# Designing a minibinder against a NUDIX domain protein

Target, a NUDIX domain-containing protein from Actinomycetes: MTEDDLIMTSASERVIAPGAAGRVRVRVAALVCSGDDILIVEHSADGNRWKCFPGGGLEVGESLEECVRPELDEELRMTCLVGPLVAIGYHLDESTHSVEFFFHCTSEGGVPRPTGGSLTGAWFVDRRQLLELSVFPLELSAELASSSVEAVSGARYFGRFR

Starting binder, 85 residues: HFRLREARRSEDPESEKEFKELKHELSQLAQETGNPDLYYLVYFFAETFYQNPQMAEAIIRVAREFLEDLLEEFERAQRRRRRRG

Predicted starting complex, target first:
């Protein structure tokens, strides 16, 4: 594909995503718990590495459960029970905005096995180590590290993540 | 148990009224900007709100704050585009 194929009249601006907001994405993530342990993943892309909770972007037509369970099965080879929505927050950047929904999940067993892409690791850690490990979002990790799962399971709102 | 599940949808009419106002505002923004991502977001906020009454206040707050931040970014982007037109 060449730039000439992409240089169309700007008449299509009325049908394209607005320049003001850029892309807006919905993401879901799983807080997969086993006792005091919680599943984290590591991603590596474009020279960056970071740790976070397993999850993915929602596509048009997917329900929350339809996204979380298949992602865990396909990306990590795990079977989990999806429980209630317990946290919500968002990222706001110059070009991309994401709203993230966090579900409490329980593992039915299995050893997490990352299947490729940017996903380079997955393992359970003691939730009290989440901040030491710099697991994103840091605000959620702080909550999980400092208080019981009960404190997170009650309708938590984190607002704009850093 | 049955009663709790059914009452979740009807127990907080003030929350539902507030959410519907936010949904309308987000839908108008989606239409004004022609941004398909915003139509999808509106659908998803609504699904989440009605299926998770225990999160109703949190969803309303995120939707309101997100809308306010998007409107600010929209205004900035319009000023940049106006310079080029």
């Amino acid at each position: 594909m060449t730039e000439d194929d992409l240089i169309m009249t700007s008449a299509s601006e009325r049908v394209i995503a607005p320049g003001a907001a850029g892309r807006v994405r919905v993401r879901v993530a799983a807080l997969v718990c086993s006792g005091d342990d919680i599943l984290i993943v590591e991603h590596s892309a474009d020279g960056n590495r970071w740790k976070c909770f397993p999850g993915g972007g929602l596509e048009v037509g997917e329900s929350l459960e339809e996204c979380v369970r298949p992602e865990l099965d396909e990306e990590l080879r795990m079977t989990c029970l999806v429980g209630p929505l317990v946290a919500i927050g968002y990222h706001l950047d110059e070009s991309t905005h994401s709203v993230e929904f966090f579900f409490h999940c329980t593992s039915e067993g299995g050893v997490p096995r990352p299947t490729g892409g940017s996903l380079t690791g997955a393992w359970f850690v003691d939730r009290r180590q989440l901040l030491e490990l710099s697991v994103f979002p840091l605000e959620l990790s702080a909550e999980l590290a400092s208080s019981s799962v009960e404190a997170v399971s009650g309708a938590r709102y984190f607002g704009r993540f850093r | 148990h049955f009663r709790l599940r059914e009452a979740r949808r009807s127990e907080d009419p003030e929350s539902e009224k507030e959410f519907k106002e936010l949904k309308h505002e987000l839908s108008q923004l989606a239409q004004e900007t022609g941004n398909p991502d915003l139509y999808y977001l509106v659908y998803f906020f609504a699904e989440t709100f009605y299926q998770n009454p225990q999160m109703a206040e949190a969803i309303i707050r995120v939707a309101r704050e997100f809308l306010e931040d998007l409107l600010e970014e929209f205004e900035r982007a319009q000023r940049r585009r106006r310079r080029r037109g």

The site is a largely hydrophobic strand surface, including target V24, I88, Y90, V99 and F101, bordered by loops carrying L58 and Y157. The binder covers it mainly with helices 3 and 4. All structures and outcomes here come from computation, and no affinity is measured.

Each candidate makes two substitutions in the best design so far, initially the starting binder, and is compared with it.

## Candidate 1

Q: Should D37N and A58D go into affinity maturation?

A: No; they are predicted to undermine binding severely, and no reliable pose emerges. Binder D37 originally forms a salt bridge with target R23, which neutral asparagine cannot retain. A58D puts a charge where alanine meets target Y157. Either could be responsible.

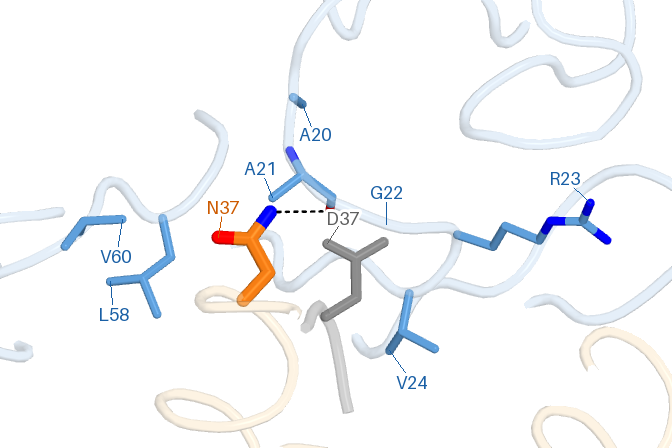
D37N near target R23 and V24, with the old side chain gray, the new one orange and target residues blue. The close-ups each come from a single predicted structure, whose polar contacts are dashed; some don't hold up in repeat predictions, and the text doesn't count them.

## Candidate 2

Q: True or false: Y40A with L70A changes binding very little.

A: False; predicted binding deteriorates sharply, leaving the pose uncertain. Binder Y40 lies along target L58, E59 and V60 and hydrogen-bonds to E59's backbone, while binder L70 touches target H97. Alanines probably reach neither patch.

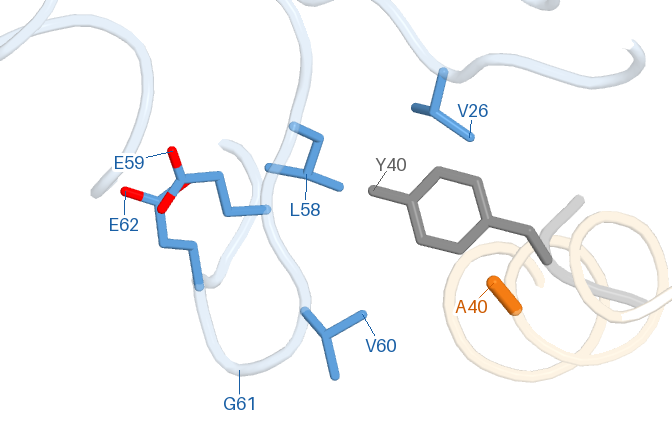
Y40A beside target L58, E59 and V60.

## Candidate 3

Q: Do F66L and E73K make the binder less effective?

A: Yes, much less in the prediction, which cannot place it confidently. Binder F66 spans target V24, Y90, H97 and V99, a pocket leucine may underfill. E73K also reverses a charge, though at a position that only grazes the target.

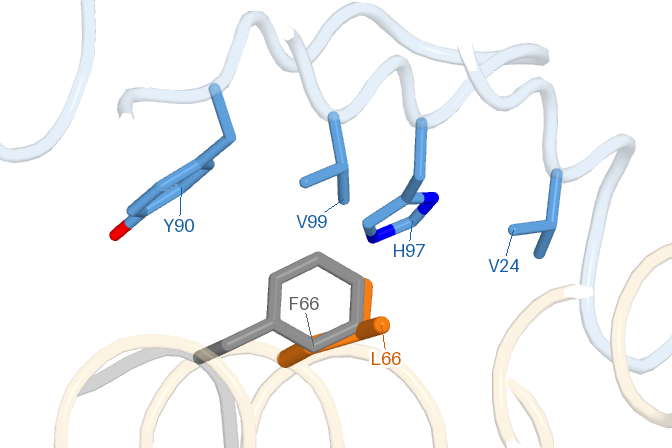
F66L among target V24, Y90, H97 and V99.

## Candidate 4

Q: Would T48W and E65N give a stronger or weaker binder?

A: Far weaker, as modelled, with no dependable pose. Binder T48 rests against target F101, where tryptophan may be too bulky. Binder E65 touches target Y90 and hydrogen-bonds to Y157, a job that may suit shorter, neutral asparagine poorly.

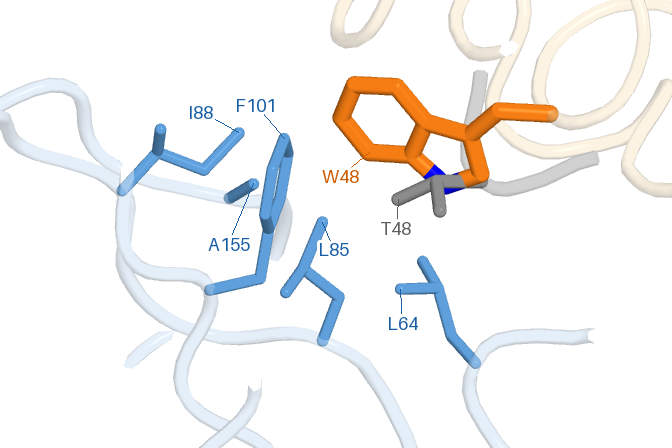
T48W near target L85, I88 and F101.

## Candidate 5

Q: Is R61E with A77M enhancing, neutral or detrimental?

A: Strongly detrimental to predicted affinity, and the pose is unresolved. Binder R61 lies against target Y157, and an aromatic face generally favors arginine over glutamate. A77M adds bulk where alanine just brushes target A20, so the cause is ambiguous.

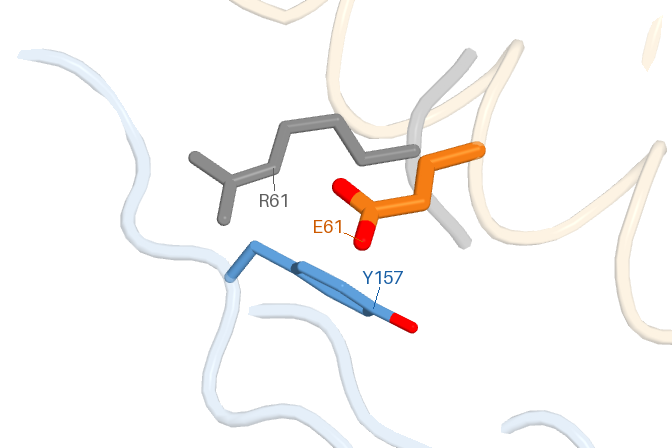
R61E beside target Y157.

## Candidate 6

Q: What's the verdict on M55Y and A58L?

A: Unfavorable, with weaker predicted binding. Binder M55 fits along target residues 85–88 and A155. Tyrosine keeps L85, reaches target F103 and hydrogen-bonds to target E65, while binder L58 meets target I88 instead of Y157. The binder shifts, gaining contacts with target L64 but losing D37's hydrogen bond to target V24. The added bulk may displace it.

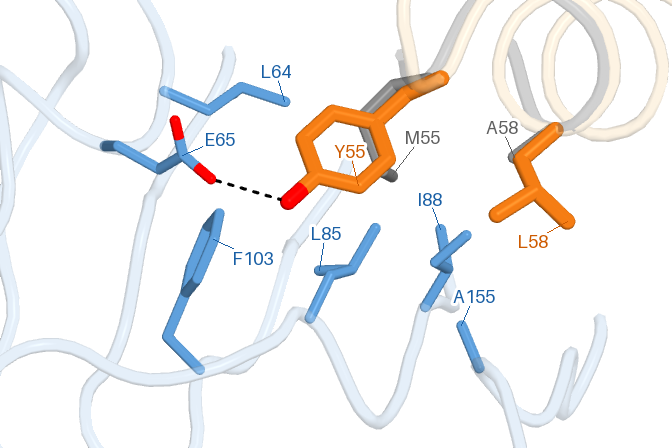
M55Y and A58L near target E65, L85, I88 and F103, with the old binder laid onto the new pose.

## Candidate 7

Q: Should E65D and R81L go into affinity maturation?

A: No; they seem to weaken modelled binding. Binder D65 keeps the hydrogen bond to target Y157 and adds one through its backbone to Y90. However, the pose moves, and binder D37 loses its bond to target V24. Position 81 has no steady contact either way, so the shorter acid may be pulling the binder out of place.

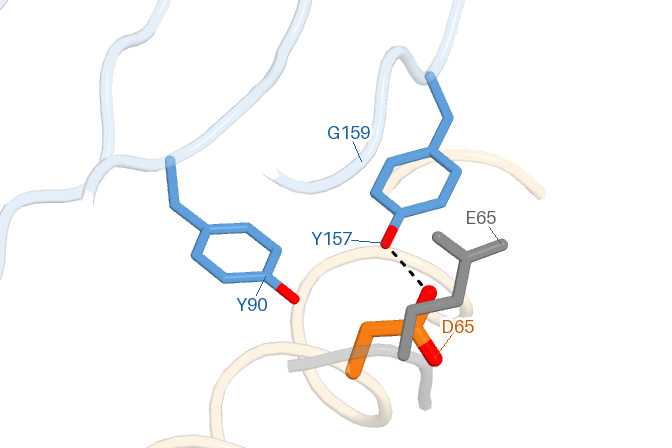
E65D beside target Y90 and Y157.

## Candidate 8

Q: True or false: V62Y with A77I changes binding very little.

A: False; computed binding deteriorates greatly, without a trustworthy pose. Binder V62 sits against target I88 and Y157, where a tyrosine ring may not fit. Enlarging binder A77, near target A20, could also contribute.

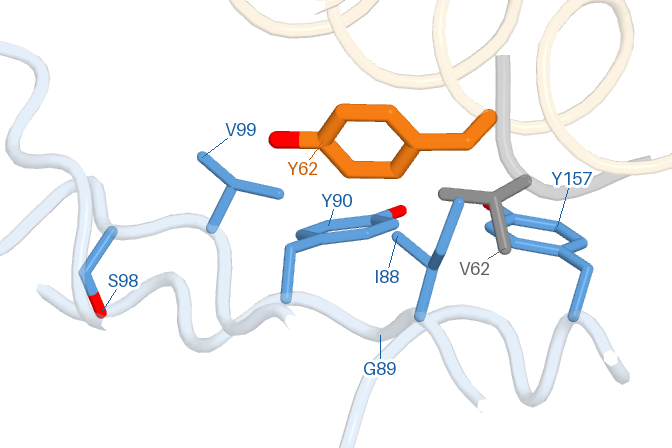
V62Y near target I88, Y90 and Y157.

## Candidate 9

Q: Do F44V and V62L make the binder less effective?

A: No, it is predicted to be far more effective. Binder L62 keeps target I88 and Y157 and adds Y90 and V99. Binder V44 retains target V26 and F101 but gives up L58 and L64. The pose shifts, bringing binder A58 onto target I88. Trimming one helix while extending the other may improve the fit, though neither substitution is tested alone. Both carry forward in the new best design so far.

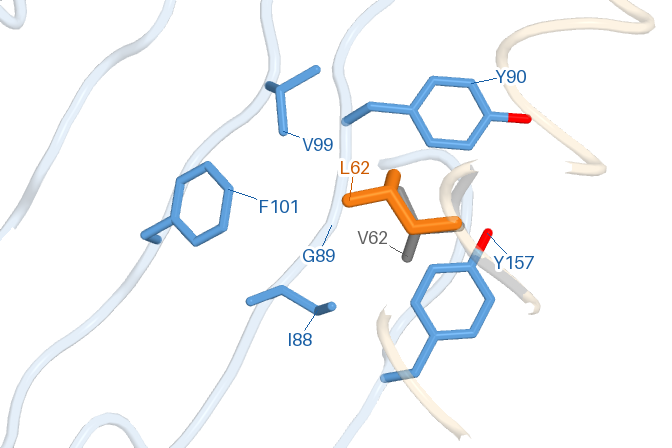
V62L among target I88, Y90, V99 and Y157, with the old binder laid onto the new pose.

## Candidate 10

Q: Would L62I and L71M give a stronger or weaker binder?

A: Much weaker, by prediction. Binder I62 keeps target I88, Y90 and Y157 but loses V99, and binder L70 slips off target H97 as the pose changes. Position 71 has no steady contact before or after. This suggests that position 62 needs leucine's shape, since isoleucine is equally large but branches nearer the backbone.

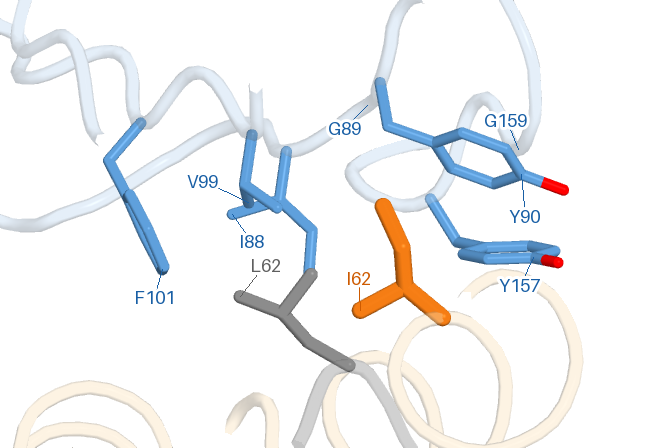
L62I near target I88, Y90, V99 and Y157.

## Candidate 11

Q: Is A58L with L70V enhancing, neutral or detrimental?

A: Detrimental to predicted affinity. Binder position 58 trades target I88 for A155, R156 and Y157, while the shorter V70 only skims target H97. Either change may outweigh the new loop contacts.

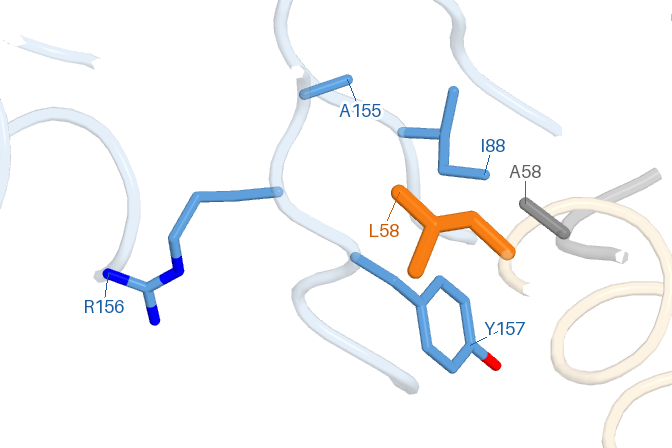
A58L near target I88, A155, R156 and Y157.

## Candidate 12

Q: What's the verdict on L38G and Y40R?

A: Unfavorable; modelled binding weakens. Binder G38 loses leucine's contact with target V24, and glycine may also loosen the helix. Binder R40 still touches target L58, but leaves V60 and hydrogen-bonds to the backbone of L58 instead of E59. Less hydrophobic coverage is a plausible cause.

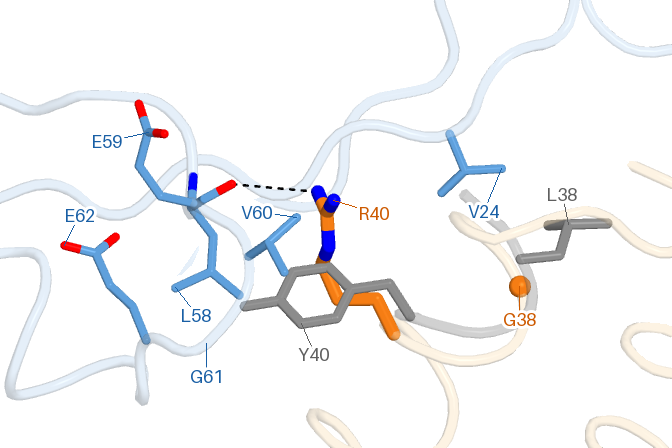
Y40R and L38G near target V24, L58, E59 and V60.

## Candidate 13

Q: Should A58P and R81Q go into affinity maturation?

A: Yes; they are predicted to boost binding. Binder P58 touches target I88, as alanine does, and Q81 loses arginine's faint contact with target I7. In the shifted pose, binder E47 meets target S63 and hydrogen-bonds to L64's backbone, while binder Q54 bonds to target L85's backbone. Proline near the start of helix 4 may encourage this seating, although its effect is not isolated. Both substitutions join the best design so far.

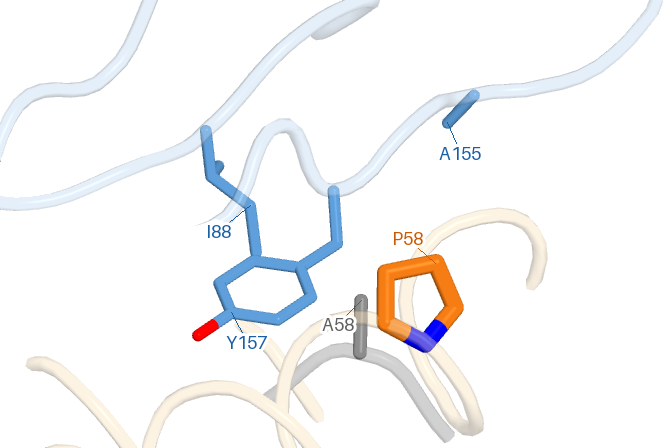
A58P near target I88, A155 and Y157.

## Candidate 14

Q: True or false: L38Q with F66G changes binding very little.

A: False; predicted binding falls steeply, and no convincing pose remains. Glycine removes the binder ring that contacts target V24, Y90, L92, H97 and V99. L38Q makes another partner of target V24 polar. Both probably strip away hydrophobic packing.

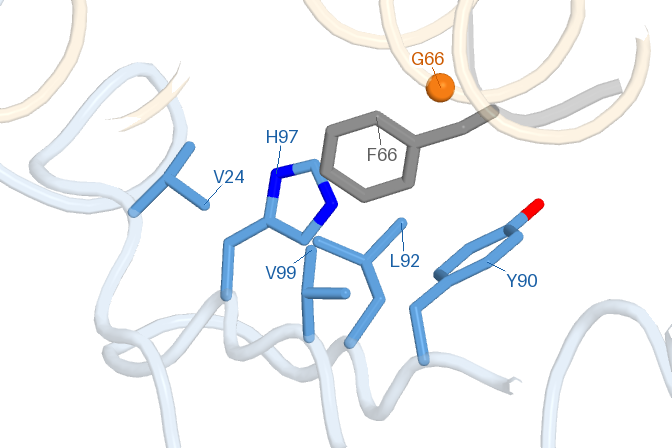
F66G among target V24, Y90, L92, H97 and V99.

## Candidate 15

Q: Do Y39N and A56R make the binder less effective?

A: No; it is predicted to be about equally effective. Neither binder position contacts the target steadily, before or after, which may explain the tolerance. Binder N52 loses target L85 at little apparent cost. The pair is not carried forward.

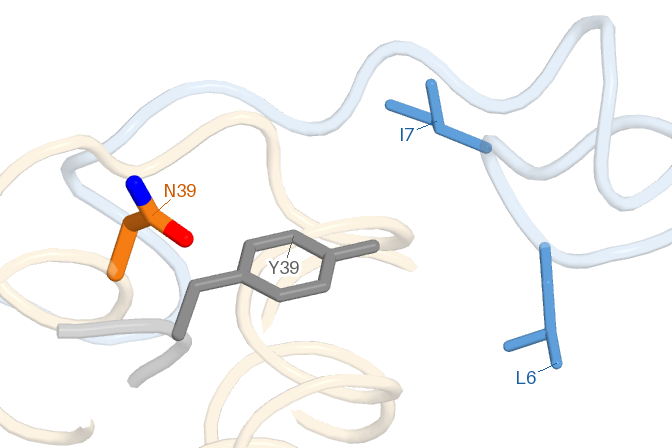
Y39N with target L6 and I7.

## Candidate 16

Q: Would D37A and E73Q give a stronger or weaker binder?

A: Far weaker, as computed. Binder A37 still touches target V24 but loses the hydrogen bond to its backbone and the salt bridge to target R23. The pose shifts, breaking binder N35's bond to target G22, while binder Q73 picks up target L92. Together with candidate 1, this suggests that the aspartate is an anchor.

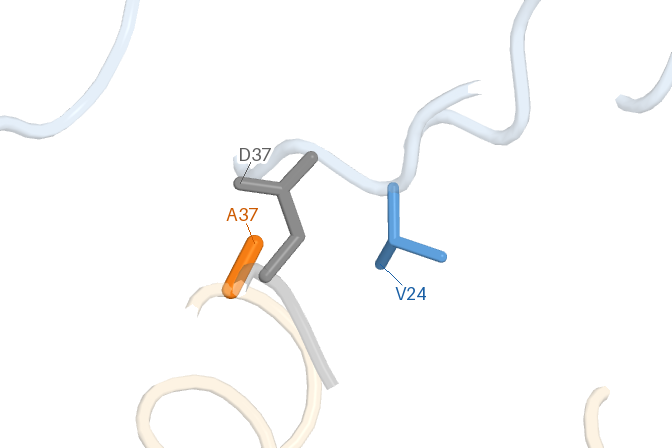
D37A beside target V24, with the old binder laid onto the new pose.

## Candidate 17

Q: Is M55E with E73D enhancing, neutral or detrimental?

A: Heavily detrimental to predicted affinity. Binder E55 abandons methionine's contacts with target V86, A87 and I88, and hydrogen-bonds to target A155's backbone. Binder D73 gains a bond to target H97, but in the altered pose binder V44 and E47 lose contacts with target L64. The new polar bonds apparently cannot replace the hydrophobic fit.

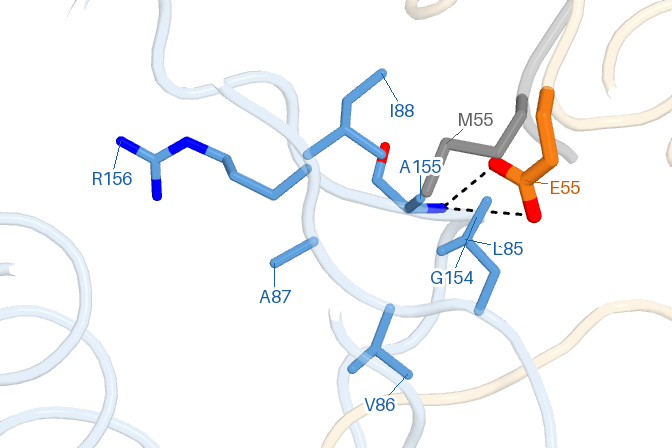
M55E near target L85, I88 and A155.

## What this target wants

The best design overall is candidate 13, carrying F44V, A58P, V62L and R81Q. It has a confidently modelled interface and far better predicted binding than the start.

Final binder: HFRLREARRSEDPESEKEFKELKHELSQLAQETGNPDLYYLVYVFAETFYQNPQMAEPIIRLAREFLEDLLEEFERAQRRQRRRG

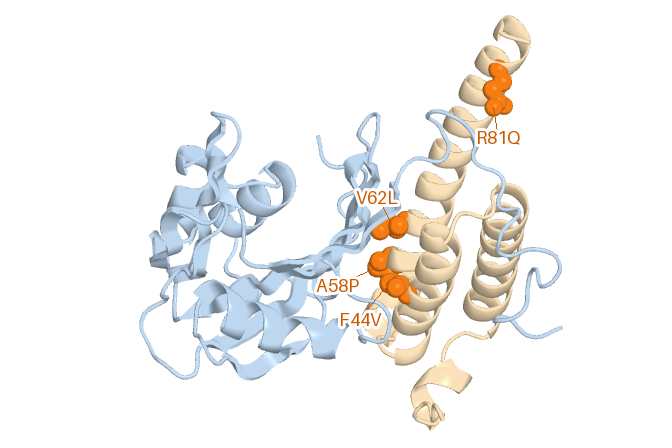
The final complex, with the target pale blue, the binder pale orange and side chains that differ from the start as orange spheres.

Because substitutions come in pairs, preferences at single positions are inferences. In the core, the predictions favor hydrophobic binder residues of the right shape: V44 against target V26 and F101, M55 along residues 85–88, L62 reaching I88 and V99, and aromatic F66 between V24 and Y90. Compact binder P58 suits target I88, while binder L38 and L70 cover target V24 and H97.

Around the edge, they favor binder D37 pairing with target R23, Y40 along the loop at 58–60, and R61 and E65 beside Y157. Binder E47 and Q54 add hydrogen bonds to the target backbone.

They discourage removing D37's charge, shrinking Y40, E65, F66 or L70, putting tyrosine at 55 or 62, leucine at 58 or tryptophan at 48, and placing acids at 55 or 58. New hydrogen bonds appear to be a poor trade when they cost core packing or existing anchors.